The starting design was a 120-residue nanobody (VHH) modelled against a DUF2513 domain-containing protein from Nitrospira. All structures and binding outcomes described here were computed rather than measured. Residues are numbered sequentially along each chain, not by an antibody scheme.

Target sequence: MTMSIAIDRAHIQRVLTALRERGTRCPLESIEGLCSDLTTDQIFLAVDYLTRKGQVCLTLDTDRNYWVQA

Starting binder sequence: EVQLVESGGGLVKPGGSLRLSCAASGFTSDILQMAWFRQAPGKEREFVSAIILGGTTFYADSVKGRFTISRDNAKNSLYLQMNSLRAEDTAVYYCAANTDLRGLITFDYWGQGTLVTVSS

The binder's CDR3 lay across a largely hydrophobic surface. Its Leu101 rested on target strand residues Leu58 to Leu60, while its Leu104 and Ile105 met the target helix bearing Phe44 and Asp48. Binder Gln33 in CDR1, with Ile52 and Leu53 in CDR2, gathered around target Tyr66, and the framework touched target Met1 and Met3.

## Mutant 1: L53G

As a result of L53G, predicted affinity fell sharply. Binder Leu53 had rested against target Arg64 and Tyr66, with a backbone hydrogen bond to the latter. Glycine removes the side chain and may loosen the loop, but the mutant could not be placed reliably, leaving its contacts unknown.

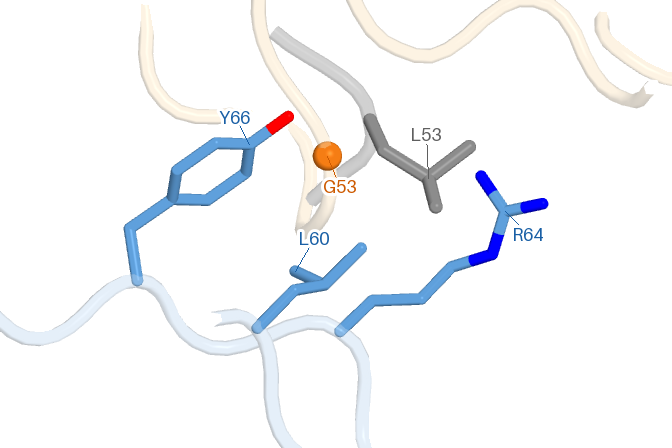
L53G beside target Leu60, Arg64 and Tyr66, with the old side chain in gray, the new residue in orange and target residues in blue. In every panel, a dashed line is a polar contact in that particular model; some don't hold up in repeat predictions, and the text doesn't count them.

## Mutant 2: Q33L

For Q33L, the prediction was much worse binding. Binder Gln33 had both touched and hydrogen-bonded to target Tyr66. No dependable model of the complex emerged, but leucine's side chain cannot form that bond, which suggests that the polar amide mattered.

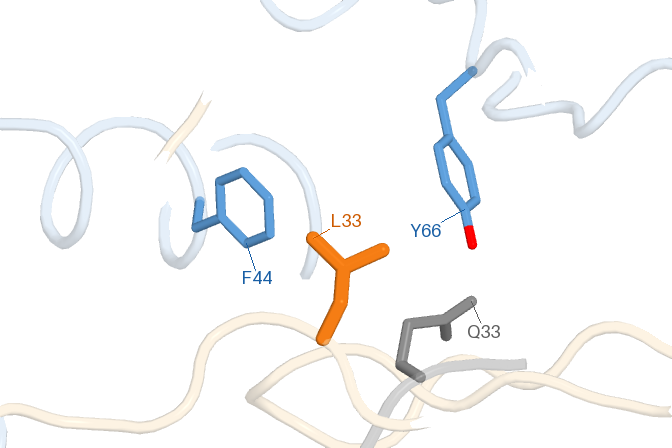
Q33L near target Phe44 and Tyr66.

## Mutant 3: L53E

The L53E mutant was predicted to bind far less strongly than the starting design, still the current lead. Glutamate might in principle pair with target Arg64, yet no convincing binding mode appeared. Together with L53G, this suggested that leucine's nonpolar contact with target Arg64 and Tyr66 was hard to replace.

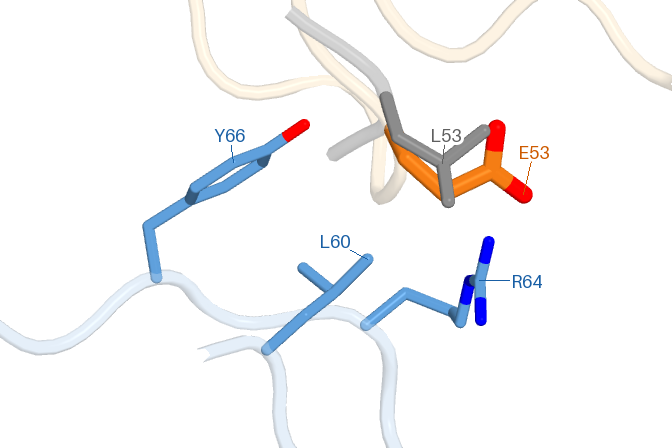
L53E beside target Leu60, Arg64 and Tyr66.

## Mutant 4: I52L

With I52L, engagement with the target was expected to improve. Binder Ile52 had contacted target Tyr66, whereas leucine also reached target Phe44. Moving the branch point outward probably fitted the side chain better between the two rings. This mutant became the current lead.

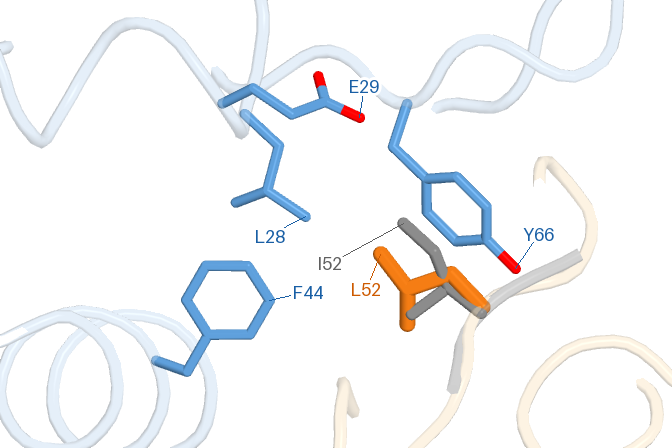
I52L among target Leu28, Glu29, Phe44 and Tyr66.

## Mutant 5: F58L+I105F

Carrying F58L+I105F, the binder was predicted to bind like the current lead, which was retained. The new CDR2 leucine kept target Thr40 and Phe44 and added Asp41. Binder Phe105 exchanged target Leu45 for Met3, and neighbouring Thr106 lost its backbone hydrogen bond to target Asp48. The two hydrophobic replacements may each have been neutral or may have offset one another.

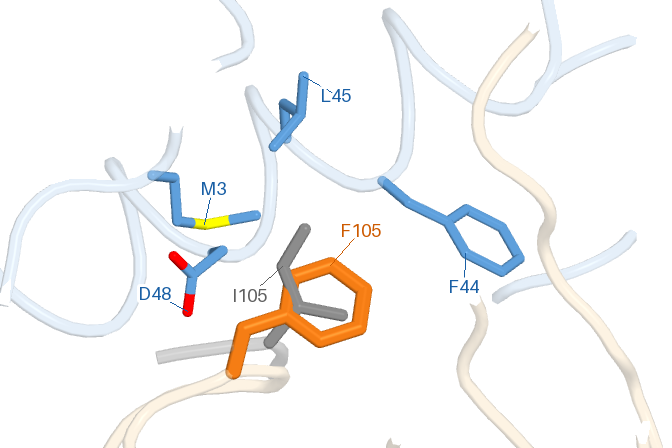
I105F with target Met3, Phe44, Leu45 and Asp48.

## Mutant 6: G103E+L104Y

G103E+L104Y caused a large drop in computed affinity. Binder Gly103 had only grazed the target near Asp48, while binder Leu104 had nestled among target Leu28, Phe44, Val47, Leu58 and Tyr66. Neither replacement held a stable contact. Tyrosine may have been too large, or glutamate repelled by target Asp48, but their effects were not separated.

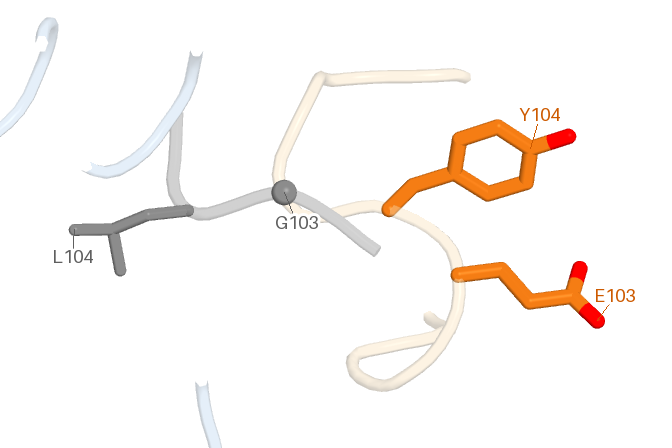
G103E+L104Y with the old binder laid onto the new pose and no target residue close enough to draw.

## Mutant 7: R102L+L104Y

The computed verdict on R102L+L104Y was much worse binding. Binder position 102 remained peripheral. Binder Tyr104 still touched target Phe44, Val47 and Leu58, but lost Leu28, Tyr66 and the backbone hydrogen bond to Asp48. Its presence in the preceding mutant too points to a poor fit for tyrosine, although L104Y was never tested alone.

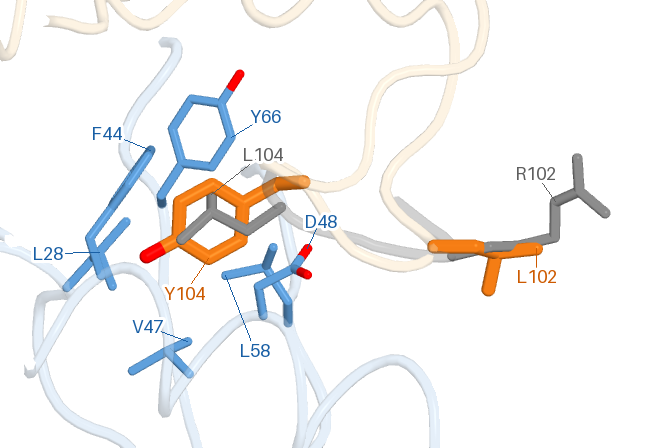
R102L+L104Y with target Leu28, Phe44, Val47, Asp48, Leu58 and Tyr66.

## Mutant 8: T56E

In the model, the T56E mutant appeared to bind less strongly than the current lead. Binder Thr56 in CDR2 had hydrogen-bonded to target Glu29, and glutamate kept the contact without the bond. Replacing a hydroxyl donor with a negative charge probably suited this acidic neighbour poorly.

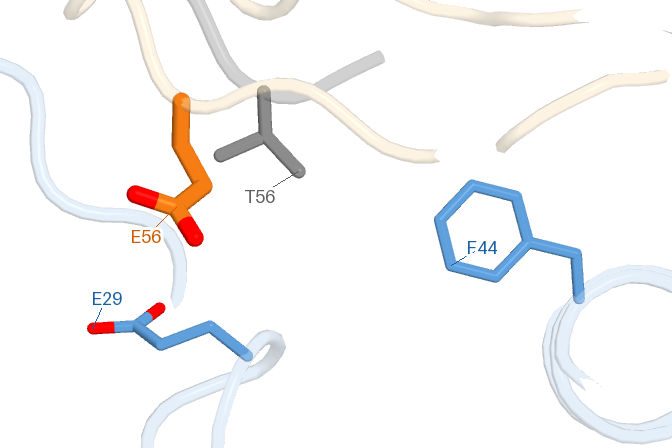
T56E near target Glu29 and Phe44.

## Mutant 9: I105P

Taking on I105P was expected to impair engagement severely. Binder Ile105 had lain against target Phe44 and Leu45 and made a backbone hydrogen bond to Asp48, whereas proline kept no consistent contact. Proline lacks an amide hydrogen and restricts the backbone, either of which could have unseated CDR3.

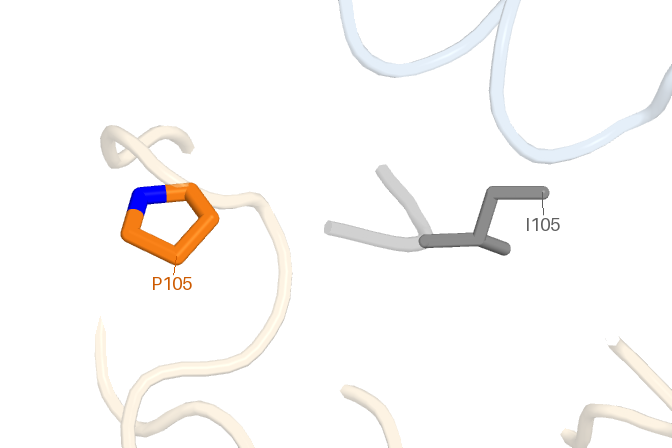
I105P with the old binder laid onto the new pose and no target residue near enough to show.

## Mutant 10: G54S

Carrying G54S, the binder was modelled as binding about as well as the current lead, and the substitution was not kept. Binder Gly54 in CDR2 had merely brushed target Arg64 and Tyr66. Serine leaned on target Tyr66 and hydrogen-bonded to Glu29, but the added contacts brought no evident benefit.

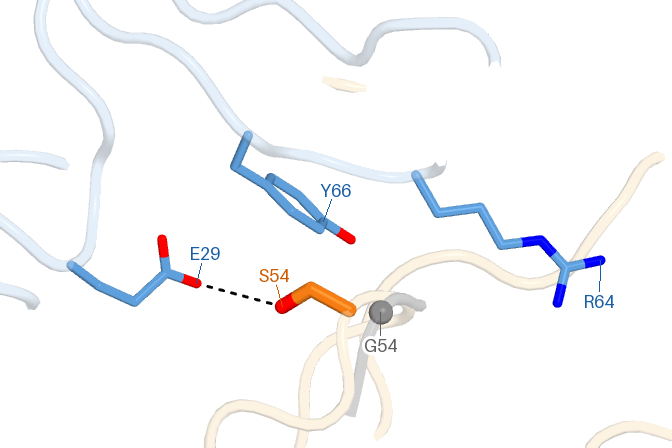
G54S with target Glu29, Arg64 and Tyr66.

## Mutant 11: G54E

As a result of G54E, predicted affinity decreased. Glutamate made fuller contact with target Arg64 and Tyr66 than glycine had, but lay close to target Glu29, which lost its hydrogen bond to binder Thr56. Since small, neutral serine was tolerated, charge repulsion was a plausible cause, perhaps aided by bulk.

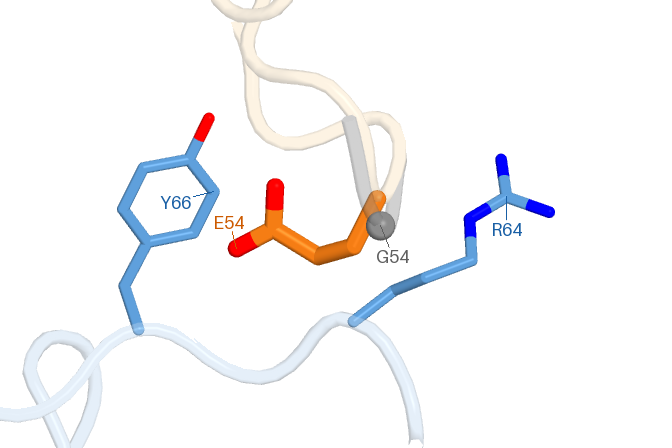
G54E beside target Arg64 and Tyr66.

## Mutant 12: T106R

For T106R, the prediction was worse binding. Binder Thr106 in CDR3 had hydrogen-bonded to target Asp48 through both backbone and side chain. Arginine only skimmed that residue despite its opposite charge. The short hydroxyl side chain probably fitted the geometry better, and nearby target Arg52 may have disfavoured another positive charge.

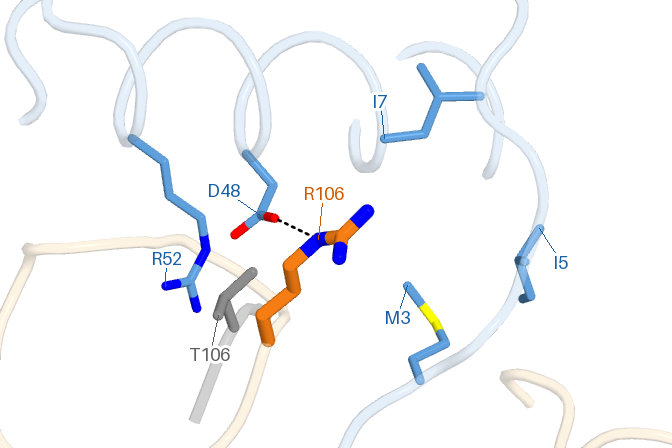
T106R with target Met3, Ile5, Ile7, Asp48 and Arg52.

## Mutant 13: T56N+L104R

The T56N+L104R mutant was predicted to bind far less strongly than the current lead. It altered both a hydrogen-bond partner of target Glu29 and the leucine seated among target Leu28, Phe44 and Val47. Burying arginine there would probably be costly, but with two substitutions and no trustworthy pose, the cause remained uncertain.

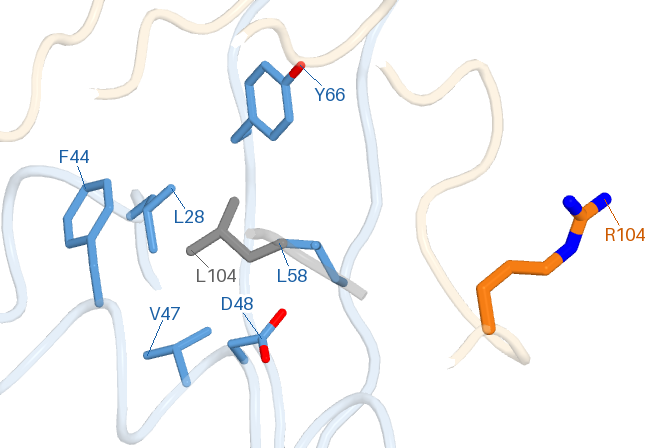
L104R, with the mutant laid onto the earlier design's pose, among target Leu28, Phe44, Val47, Asp48, Leu58 and Tyr66.

## Mutant 14: F58W

With F58W, engagement was expected to be enhanced. Binder Trp58 met target Thr40 and Phe44, just as phenylalanine had. The larger ring may have covered them more fully, though the unchanged partners did not explain the gain. The current lead now carried I52L+F58W.

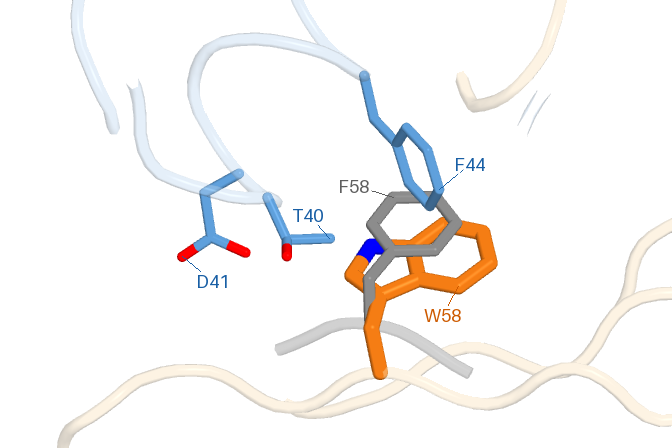
F58W beside target Thr40, Asp41 and Phe44.

## Mutant 15: I105N

Carrying I105N, the binder was computed to bind far worse than the current lead. Asparagine preserved the backbone hydrogen bond to target Asp48 but gave up Phe44 and Leu45, and binder Leu53 parted from target Tyr66. The backbone bond alone therefore seemed insufficient without a hydrophobic side chain against the helix.

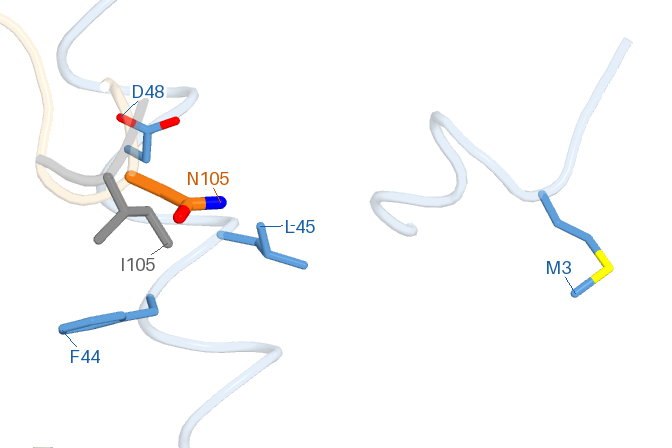
I105N with target Met3, Phe44, Leu45 and Asp48.

## Mutant 16: L101I

As a result of L101I, modelled affinity declined. Isoleucine kept the same target partners, Leu58, Thr59, Leu60 and Tyr66. Elsewhere, binder Leu32 lost target Leu60 and binder Leu53 lost target Tyr66, while binder Arg102 and Ile105 gained target Thr51 and Asp41, respectively. Branching nearer the backbone may have shifted how the loops sat.

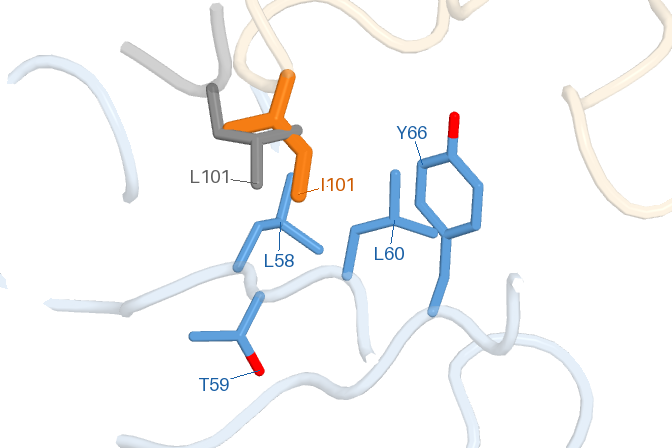
L101I against target Leu58, Thr59, Leu60 and Tyr66.

## Mutant 17: W58F+L101I

For W58F+L101I, the prediction was better binding, and this mutant became the current lead. Binder Ile101 again kept its partners, with the same surrounding gains and losses as before. The restored binder Phe58 reached target Glu29 and Glu32 as well as Thr40 and Phe44, and framework Phe47 gained target Thr40. Because L101I had been unfavourable alongside Trp58, the two binder positions appeared coupled, perhaps because the smaller ring better suited the shifted loops.

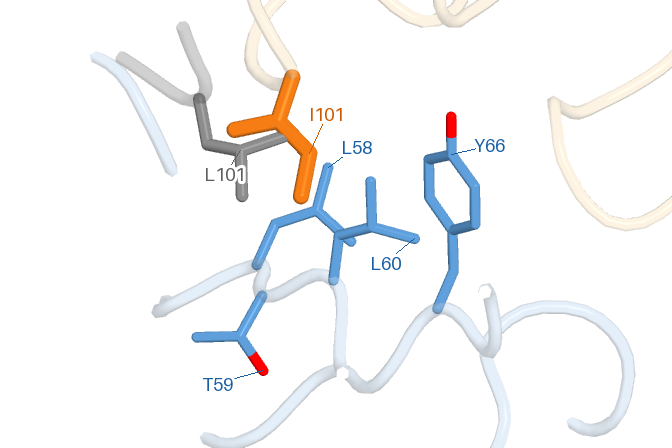
L101I in the double mutant, with target Leu58, Thr59, Leu60 and Tyr66.

## Final design and target preferences

The best design overall was mutant 17, which differed from the start by I52L+L101I. It was predicted to bind far better than the starting design, and its interface was modelled with confidence.

Final binder sequence: EVQLVESGGGLVKPGGSLRLSCAASGFTSDILQMAWFRQAPGKEREFVSAILLGGTTFYADSVKGRFTISRDNAKNSLYLQMNSLRAEDTAVYYCAANTDIRGLITFDYWGQGTLVTVSS

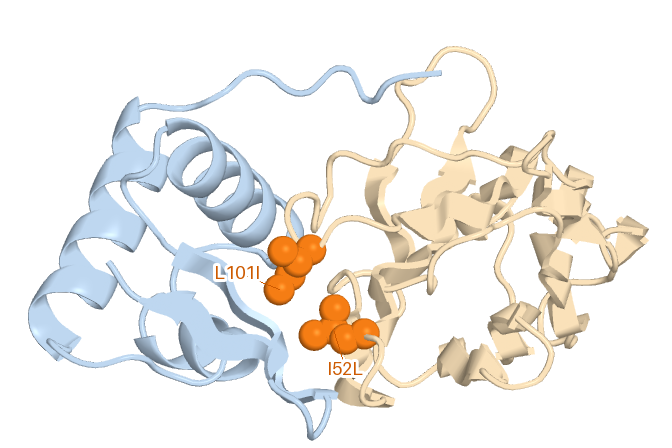
The final complex, with the target in pale blue, the binder in pale orange and the I52L and L101I side chains as orange spheres.

The predictions favoured a hydrophobic CDR3 anchored by hydrogen bonds to target Asp48. On the binder, this meant leucine at 104, a nonpolar residue with a free backbone amide at 105, and threonine at 106. Around target Tyr66, they favoured a hydrogen-bonding glutamine at binder position 33 and leucines at 52 and 53. An aromatic residue at binder position 58 and a branched aliphatic one at 101 were best chosen together, with phenylalanine and isoleucine the preferred pair.

The predictions disfavoured glutamate at binder positions 53, 54 and 56, the last two lying near target Glu29. They also argued against leucine at binder position 33, glycine at 53, proline or asparagine at 105, arginine at 106 and, on the evidence of double mutants only, tyrosine or arginine at 104.